The surface patch considered here, on a DksA C4-type domain-containing protein from unclassified Pedobacter, sets a mixed chemical problem. Acidic side chains (E14, D21, E24, D75, D92, D95, E105, E111, D112) are interspersed with nonpolar ones (F10, F13, V20, V70, I71, I108, I109, V110). A binder must answer negative charge with something that complements it, yet also cover greasy surface that gains nothing from charge. The structures and the verdicts on binding below are all computed; none has been measured.

The target's sequence is: MQNLTIQELFDNFERLNKEVDVIEKEISEIEFDDHSTKEFITADQAEQYLQDAAAFELRQNELEKLKQQVIEVADILSDKLCRVNTKVKLIDKDDNCEVLVYCSEGSIIVEDCKSEEKEIIVE

The binder is a nanobody, a single antibody domain that reaches its target mainly through three loops, CDR1, CDR2 and CDR3. Both chains are numbered sequentially from their first residue. The starting sequence is: QVQLVESGGGLVQAGGSLRLSCAASGFRLSYIEMYWYRQAPGKEREWVAAINNIGFTTEYADSVKGRFTISRDNAKNTVYLQMNSLKPEDTAVYYCYVELEEEYWGQGTQVTVSA

Here is the predicted structure of the unmutated complex.
Amino acid sequence: MQNLTIQELFDNFERLNKEVDVIEKEISEIEFDDHSTKEFITADQAEQYLQDAAAFELRQNELEKLKQQVIEVADILSDKLCRVNTKVKLIDKDDNCEVLVYCSEGSIIVEDCKSEEKEIIVE
Amino acid sequence: QVQLVESGGGLVQAGGSLRLSCAASGFRLSYIEMYWYRQAPGKEREWVAAINNIGFTTEYADSVKGRFTISRDNAKNTVYLQMNSLKPEDTAVYYCYVELEEEYWGQGTQVTVSA
């Protein structure tokens, strides 16, 4: 990871953050059937609940691992950006545009390029 | 141009809920610490909540812990403040804030909580 370029670190940082966003949304949409308000449940319902709880825990563990990867990449990227101590022009591969990336007070700042002169011609 | 635009304020009865939004433009909020502040009439502006994408932490003023939740949607470049169990003392103009090379404030959105 220390051998990666600033552009490669930025690409990884962007990708990992998007993966975190996806998993966080998935976890937020998981609903446990809280059987505690019911007098009875079937054995099938109990087994399904245990399977759902195990899957939920697995997704939370995956999210924590991804968050740790984001932190590791961010530490390296911000250290390089702080040492350069100026705005670095990088490519955002998803938007196919240039961005300005720099370190400010411990944060990684990404400013959008002014693309007012870019035109999309659609027929 | 860096710009912050708050919305979602209004009048609500005590015990009610509101969700404030802060739409950001000119920069990407996904990598930076964002804040909510509020200012009640005749009082100094006070910090309410913060969210930091790096480190994945949120922080809250003691007066709002357990009732308010700060979050963000990176695809919409927007920060939210979910306010539950509102009290009359939460009445204020709410501002979002970021510090890049300069300090930037939104225009504010009024929240009024009636008894």
């Amino acid at each position: 990871m220390q051998n990666l370029t600033i552009q490669e670190l930025f690409d990884n940082f962007e990708r990992l953050n998007k993966e975190v966003d996806v998993i966080e949304k998935e976890i937020s949409e998981i609903e446990f059937d809280d059987h505690s308000t019911k007098e009875f449940i079937t054995a099938d319902q109990a087994e399904q609940y245990l399977q759902d709880a195990a899957a939920f825990e697995l997704r939370q563990n995956e999210l924590e691992k991804l968050k740790q990867q984001v932190i590791e990449v961010a530490d390296i990227l911000s250290d390089k950006l702080c040492r350069v101590n100026t705005k670095v022009k990088l490519i955002d591969k998803d938007d196919n545009c240039e961005v300005l990336v720099y370190c400010s007070e411990g944060s990684i700042i990404v400013e959008d390029c002014k693309s007012e002169e870019k035109e999309i011609i659609v027929e | 141009q860096v710009q912050l635009v708050e919305s979602g304020g209004g009048l609500v009865q005590a015990g009610g809920s509101l969700r404030l939004s802060c739409a950001a433009s000119g920069f990407r909020l996904s990598y930076i610490e964002m804040y909510w502040y509020r200012q009640a009439p005749g009082k100094e502006r006070e910090w309410v909540a913060a969210i930091n994408n790096i480190g994945f932490t949120t922080e809250y003023a003691d007066s709002v812990k357990g009732r308010f939740t700060i979050s963000r949607d990176n695809a919409k470049n927007t920060v939210y403040l979910q306010m539950n169990s509102l009290k009359p003392e939460d009445t204020a103009v709410y501002y979002c804030y970021v510090e890049l090379e300069e300090e930037y404030w939104g225009q504010g959105t009024q929240v009024t909580v009636s008894a």

In the starting model, R28 of CDR1 sits among the target's E14, D92, D95 and D112, while the neighboring Y31 packs against F13, E14, I108 and V110. From CDR2, F56 covers V20, K67, V70 and I71. From CDR3, L100 rests on I109, E101 pairs with K87, and E99 lies close to E105, an acid facing an acid. Each variant below is compared with the running best, the strongest design so far by prediction.

### R28N

The first change is in CDR1. R28 forms salt bridges with the target's E14, D92, D95 and D112, and also packs on D92 and V110. Asparagine is shorter and carries no charge.

In the model, the target associates far less readily with the R28N variant than with the running best, so R28 stays. No trustworthy placement emerges for N28, which leaves no new contacts to read. The likely reason is charge: neutral asparagine cannot form salt bridges with the four acids.

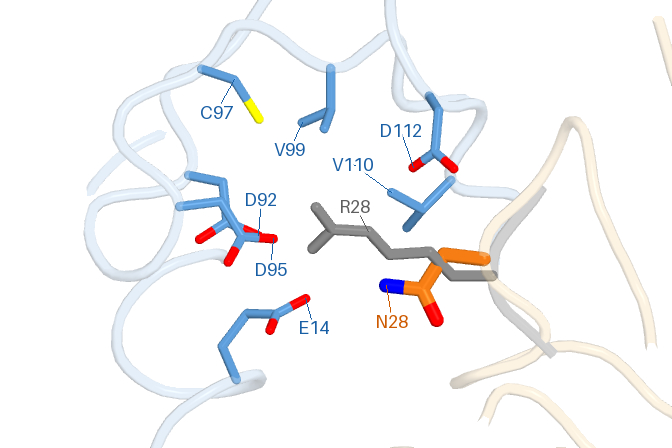
Close-up of R28N laid onto the earlier design's pose, with the old side chain in gray, the new one in orange and target residues E14, D92, D95, C97, V99, V110 and D112 in blue. Dashes in these pictures mark polar contacts in a single prediction; the text goes by what most predictions agree on, which may be fewer bonds.

### G55R

G55 lies in CDR2, beside F56. Having no side chain, it makes no steady contact with the target. The change to arginine adds a long, positively charged one.

With G55R, the predicted hold of the binder on the target tightens, and the change is carried forward. R55 now forms a salt bridge with the target's D75, and the binder's N74 also packs on D21. The gain probably comes from placing a positive charge beside an acid that had no partner.

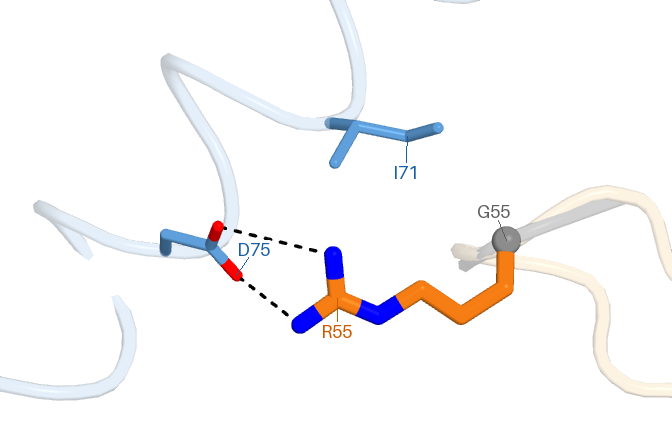
Close-up of G55R, with target residues I71 and D75.

### F27Q

F27, in CDR1 next to R28, makes only light contact with the target's V110 and D112. Glutamine replaces its aromatic ring with a polar, uncharged chain.

Variant F27Q brings a plain loss of predicted affinity, and F27 is kept. Q27 does pack on I109, but in CDR3 E101 no longer packs on Y102, and E99 moves away from E105. A polar chain is probably a poorer match for nonpolar surface than the ring was, though the contacts alone don't settle the matter.

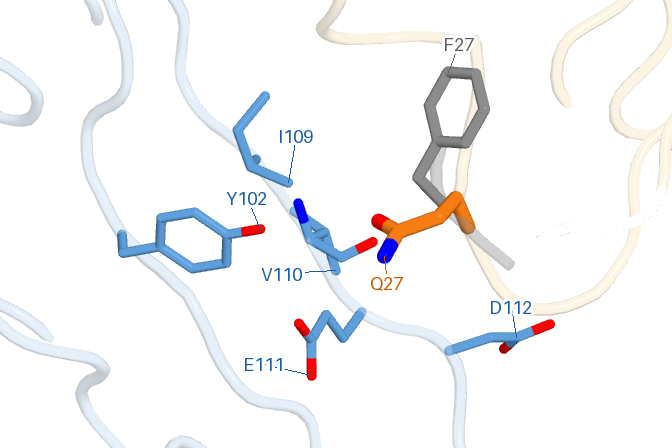
Close-up of F27Q, with target residues Y102, I109, V110, E111 and D112.

### G26V and E33Y

Two CDR1 positions change together. G26 lightly touches the target's E111 and D112, and E33 just reaches S107. Valine gives position 26 a small nonpolar side chain, while tyrosine swaps a charge for an aromatic ring at position 33.

Applied to the running best, G26V with E33Y is predicted to be about binding-neutral, and neither change is adopted. V26 packs on E111, and its backbone hydrogen-bonds with D112 and S115. Y33 touches S107 as lightly as E33 did. The added contacts at position 26 bring no clear predicted benefit, and the contacts don't show why.

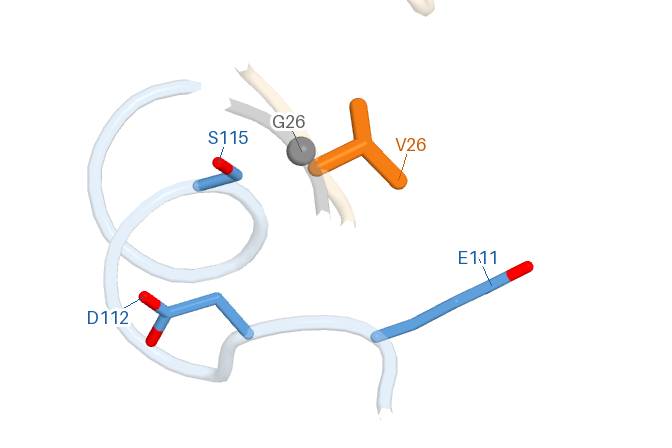
Close-up of G26V, with target residues E111, D112 and S115.

### F27R and L100F

This variant returns to F27, with its light contact to V110 and D112, and adds a change in CDR3. There L100 packs on the target's I109, and its backbone hydrogen-bonds to S104. Arginine brings a positive charge to position 27; phenylalanine brings a bulkier nonpolar chain to position 100.

The model has the target associating less readily with the F27R, L100F variant than with the running best, so both original residues stay. R27 gains a salt bridge with E111 but also sits near K87, a like charge. F100 only grazes Y102 and S104, and E101 loses its packing on Y102. The lost CDR3 contacts may outweigh the new salt bridge, but the two changes cannot be judged separately.

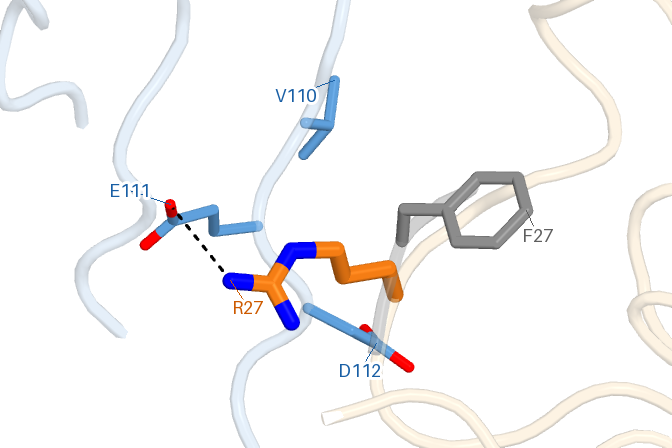
Close-up of F27R, with target residues V110, E111 and D112.

### I32V

I32, in CDR1, lightly touches the target's S107, I108 and I109. Valine is also nonpolar, and one carbon smaller.

With I32V, the predicted hold of the binder on the target is essentially unchanged, and the running best keeps I32. V32 touches the same three residues just as lightly. The likely reason is that so similar a side chain alters little where contact is already slight.

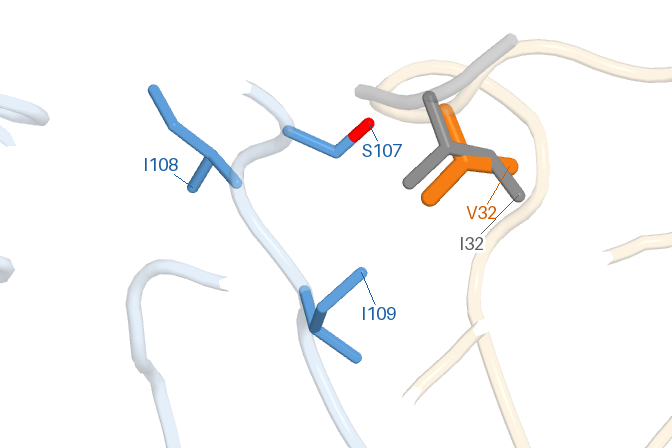
Close-up of I32V, with target residues S107, I108 and I109.

### R55Y and F56L

Two CDR2 neighbors change at once. R55 holds the salt bridge with the target's D75, and F56 packs on V20, K67, V70 and I71. Tyrosine removes the charge at 55; leucine removes the aromatic ring at 56 but stays nonpolar.

Variant R55Y, F56L shows a large loss of predicted affinity, so neither change is kept. The model gives no dependable position for Y55 or L56. One change removes a charge and the other trims nonpolar bulk, and either could contribute; this variant cannot say which matters more.

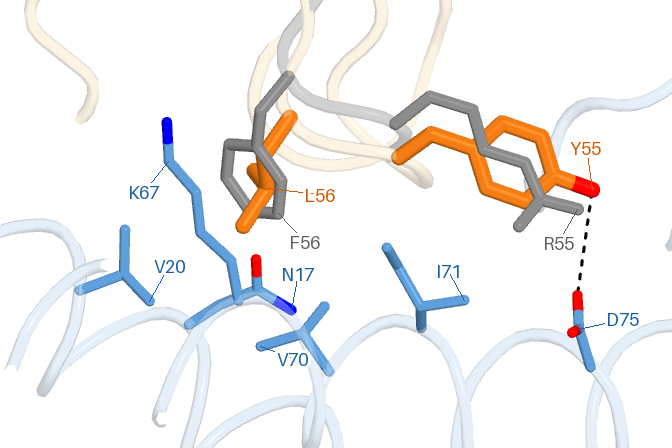
Close-up of F56L and R55Y, with target residues N17, V20, K67, V70, I71 and D75.

### R28M and R55Y

Here both changes remove an arginine. R28 has salt bridges with the target's E14, D92 and D112 and packs on V110, while R55 pairs with D75. Methionine is long and nonpolar; tyrosine is aromatic and uncharged.

Applied to the running best, R28M with R55Y is predicted to disfavor binding, and both arginines remain. M28 keeps the packing on V110 and the backbone hydrogen bond with that residue, but no salt bridge. Y55 packs on I71 and hydrogen-bonds to D75, and Y31 gains a backbone hydrogen bond with I108. These contacts probably don't make up for two positive charges lost from an acidic surface, though the share of each change is unknown.

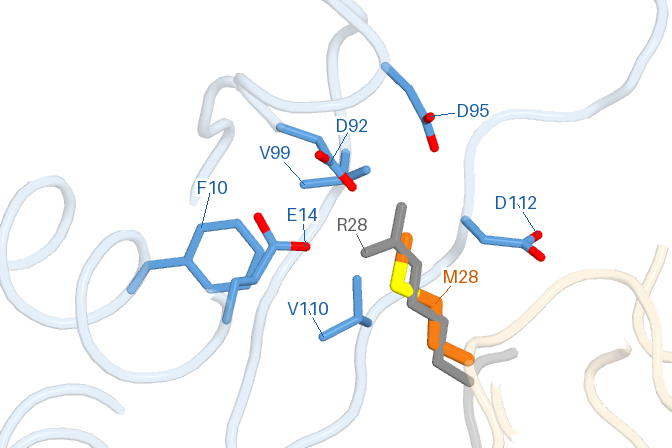
Close-up of R28M, with target residues F10, E14, D92, D95, V99, V110 and D112.

### N52D and E102D

N52 in CDR2 and E102 in CDR3 make no steady contact with the target. Aspartate adds a negative charge at 52, and at 102 it keeps the charge on a shorter chain.

The model has the target associating about as readily with the N52D, E102D variant as with the running best, which stays as it was. Neither aspartate makes a steady contact. That fits the result: residues that don't meet the target have little direct influence on it.

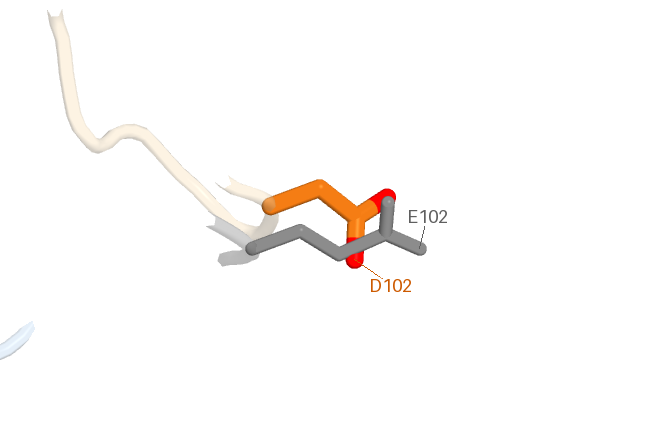
Close-up of E102D, with no target residue near enough to be drawn.

### I54V and E99R

I54, in CDR2, packs on the target's I108. E99, in CDR3, lies close to E105, where the two negative charges should repel. Valine slightly shortens the nonpolar chain at 54, while arginine reverses the charge at 99.

With I54V and E99R, the predicted hold of the binder on the target tightens by a large margin, and both changes are carried forward. R99 forms a salt bridge with E105, V54 lightly touches V70, I71 and A74, and Y31 now also packs on F10. The new salt bridge is the most visible difference, but the changes arrive together, so this variant alone cannot assign the gain.

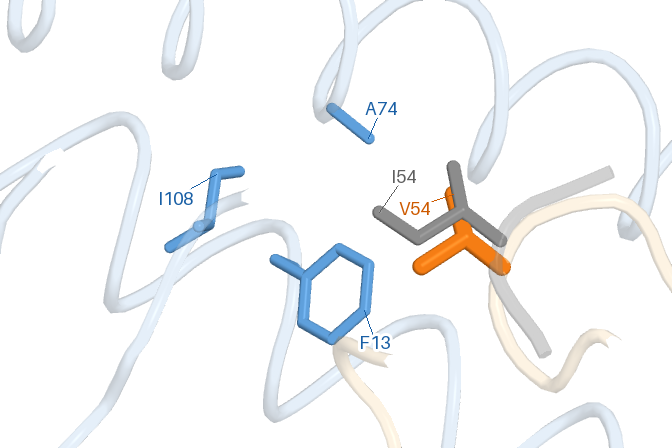
Close-up of I54V, with target residues F13, A74 and I108.

### L29I and R55D

L29, in CDR1, has no steady contact with the target, whereas R55 still holds its salt bridge with D75. Isoleucine is the same size as leucine with a different branching; aspartate reverses the charge at 55.

Variant L29I, R55D brings a plain loss of predicted affinity, and neither change is adopted. D55 only brushes I71, I29 still touches nothing steadily, and I32 gains packing on I109. The likely reason is that a negative side chain cannot form a salt bridge with D75, although L29I has not yet been tested by itself.

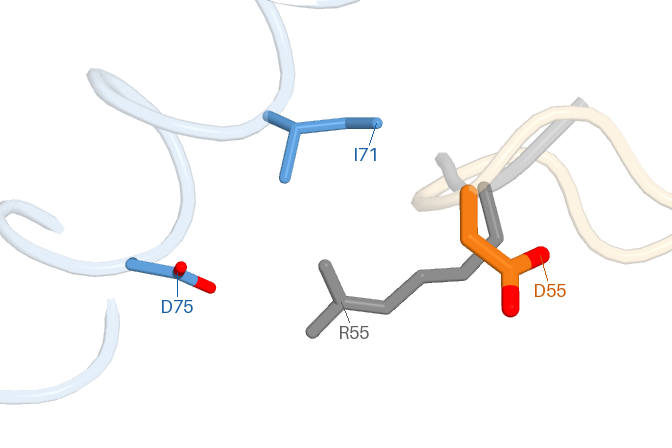
Close-up of R55D, with target residues I71 and D75.

### R28L and L100F

R28 once more has salt bridges with the target's E14, D92, D95 and D112, and L100 packs on I109. Leucine makes position 28 nonpolar, and phenylalanine enlarges position 100.

Applied to the running best, R28L with L100F is predicted to disfavor binding strongly, so both original residues stay. L28 keeps the packing and backbone hydrogen bond with V110 but loses every salt bridge. F100 still packs on I109, and its backbone hydrogen-bonds to S104. Since the contacts at 100 hold up, the missing positive charge at 28 is the likelier cause, though this variant doesn't isolate it.

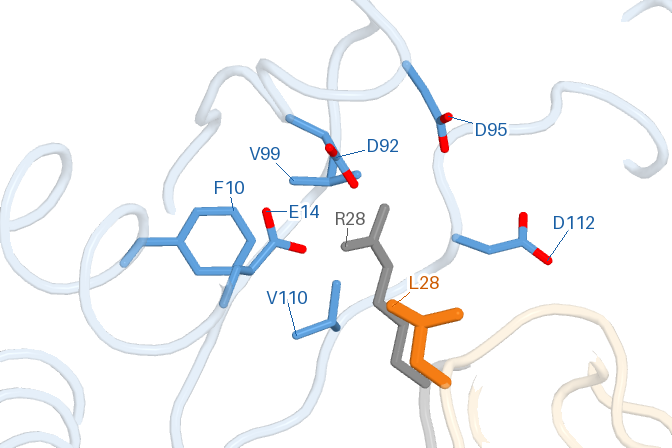
Close-up of R28L, with target residues F10, E14, D92, D95, V99, V110 and D112.

### R99E

This change puts the original glutamate back at position 99 while leaving V54 in place. R99 forms the salt bridge with the target's E105.

In the model, the target associates about as readily with the R99E variant as with the running best, which keeps R99. E99 again sits near E105 with a like charge. So losing this salt bridge costs little by prediction, and most of the gain seen when I54V and E99R came together appears to follow I54V. The light contacts of V54 don't explain why.

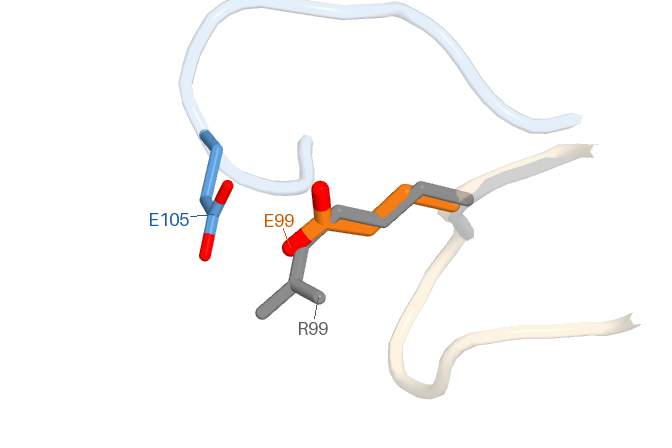
Close-up of R99E, with target residue E105.

### L29I

L29 is now changed alone. It makes no steady contact with the target, and isoleucine is equally nonpolar.

With L29I, the predicted hold of the binder on the target is about unchanged, and L29 stays. I29 makes no steady contact either, although G26 loses its backbone hydrogen bond with D112. The likely reason is the similarity of the two side chains. The result also suggests that R55D accounts for most of the loss when the two were paired.

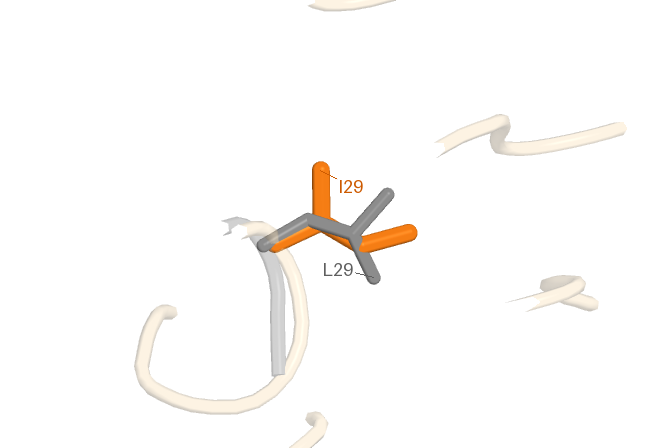
Close-up of L29I, with no target residue near enough to be drawn.

### E33I

E33, in CDR1, has no steady contact with the target in the running best. Isoleucine replaces its charge with a nonpolar chain.

Variant E33I brings a plain loss of predicted affinity, and E33 is retained. I33 lightly touches S107, while Y31 no longer packs on F10. That lost packing may contribute, but the contacts don't explain the result fully.

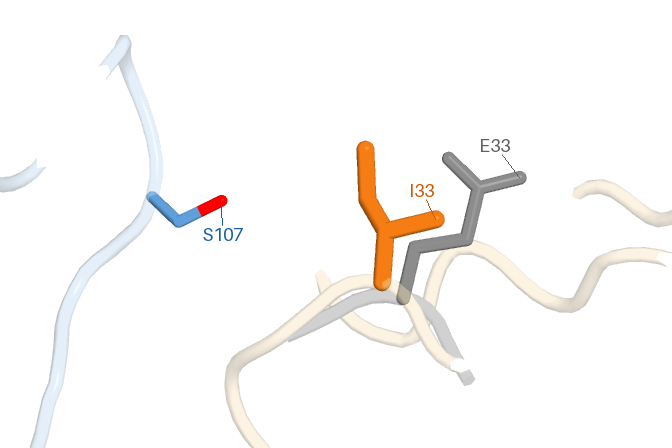
Close-up of E33I, with target residue S107.

### R28N and F56D

This variant alters two well-buried contacts. R28 has its salt bridges with the target's E14, D92, D95 and D112, and F56 packs on V20, K67, V70 and I71. Asparagine removes the charge at 28; aspartate puts a negative charge where the ring was.

Applied to the running best, R28N with F56D is predicted to disfavor binding strongly, and both residues are kept. Neither new side chain can be placed with confidence. Lost charge pairing at 28 and a charged group facing nonpolar residues at 56 are both plausible causes, and they cannot be separated here.

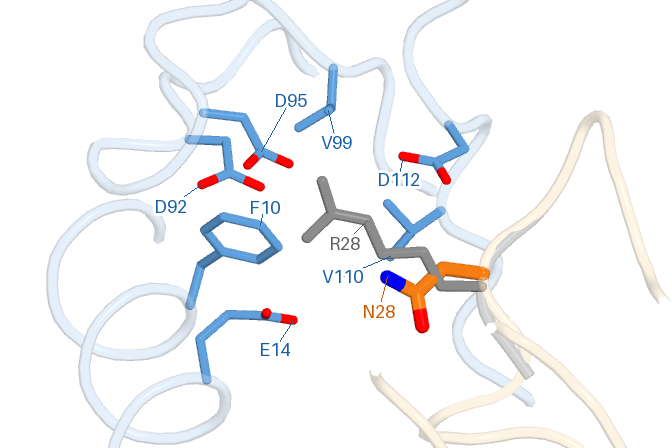
Close-up of R28N laid onto the earlier design's pose, with target residues F10, E14, D92, D95, V99, V110 and D112.

### F56L

Now F56 changes alone. Its ring packs on the target's V20, K67, V70 and I71. Leucine is nonpolar too, but smaller and not aromatic.

In the model, the target associates far less readily with the F56L variant than with the running best, so F56 stays. L56 still packs on K67 and V70 but no longer on V20 or I71. Elsewhere, I32 packs on I109 and the backbone of L100 hydrogen-bonds to S104. The smaller side chain probably covers too little of the nonpolar surface, and the gains elsewhere don't compensate.

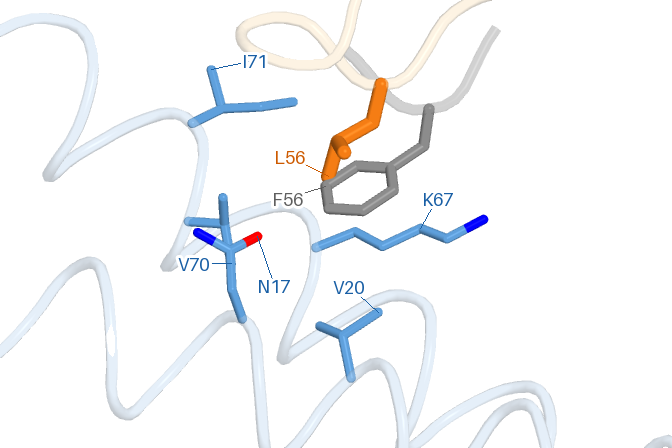
Close-up of F56L, with target residues N17, V20, K67, V70 and I71.

### F27Y and I32A

Two lightly touching CDR1 residues change together. F27 brushes the target's V110, E111 and D112, and I32 brushes I108. Tyrosine keeps the ring but adds a polar hydroxyl; alanine cuts the nonpolar chain at 32 to a stub.

With F27Y and I32A, the predicted hold of the binder on the target loosens greatly, and neither change is adopted. Y27 still touches V110 and D112, and A32 touches I108 and I109, all lightly. The larger differences lie nearby: R28 loses its salt bridge with D112 and Y31 its packing on F10, while the backbone of L100 gains a hydrogen bond to S104. The loss of nonpolar bulk may disturb these neighbors, but the two changes cannot be told apart.

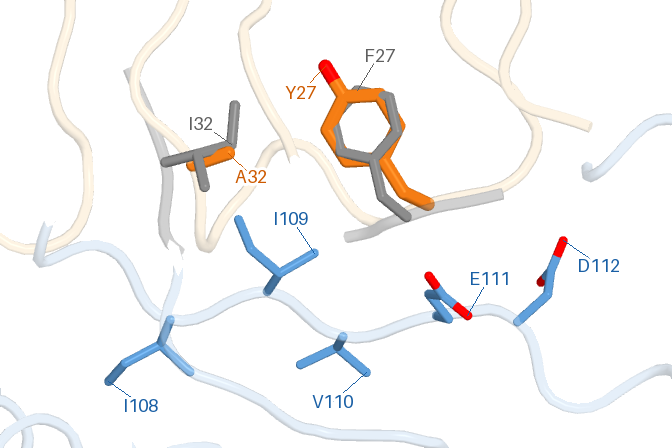
Close-up of F27Y and I32A, with target residues I108, I109, V110, E111 and D112.

### The overall best

The best design by prediction carries three changes from the start: I54V, G55R and E99R. Its predicted binding is far better than the starting design's, and its modelled interface is held with moderate confidence. Its sequence is: QVQLVESGGGLVQAGGSLRLSCAASGFRLSYIEMYWYRQAPGKEREWVAAINNVRFTTEYADSVKGRFTISRDNAKNTVYLQMNSLKPEDTAVYYCYVRLEEEYWGQGTQVTVSA

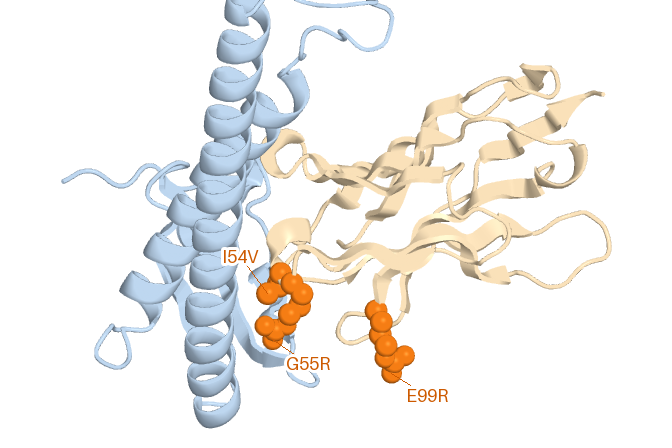
The whole final complex, with the target in pale blue, the binder in pale orange, and the side chains that differ from the start as orange spheres.

### What this target wants from a binder

The predictions favor a binder that puts positive charge beside the acids and an aromatic ring on the nonpolar patch.

Position 28 wants arginine, facing E14, D92, D95 and D112. Asparagine alone is predicted to be much worse, and methionine and leucine also fare badly, though each came with a second change. Keeping the packing on V110 is not enough. Position 55 also favors arginine, paired with D75. Glycine is weaker, aspartate appears costly, and tyrosine appears only in losing pairs.

Position 56 wants phenylalanine, over V20, K67, V70 and I71. Even leucine alone costs a great deal, and aspartate fails in a pair. Nearby, valine at 54 seems to carry most of the largest gain, for reasons the contacts don't reveal.

Position 27 favors phenylalanine despite its light touch: glutamine alone is worse, and arginine and tyrosine do poorly in pairs. Y31 was never varied, but its contacts with F10, F13, E14, I108 and V110 are good reason to leave it alone. At 33, isoleucine is best avoided.

Other positions are more forgiving. Valine at 32 and isoleucine at 29 change little, and position 99 accepts arginine or glutamate about equally, so a visible salt bridge is no guarantee of a predicted gain. Phenylalanine at 100 appears only in losing pairs, which leaves its own effect open.

What to avoid, then, is removing positive charge near the acids, adding negative charge there, or shrinking the ring at 56.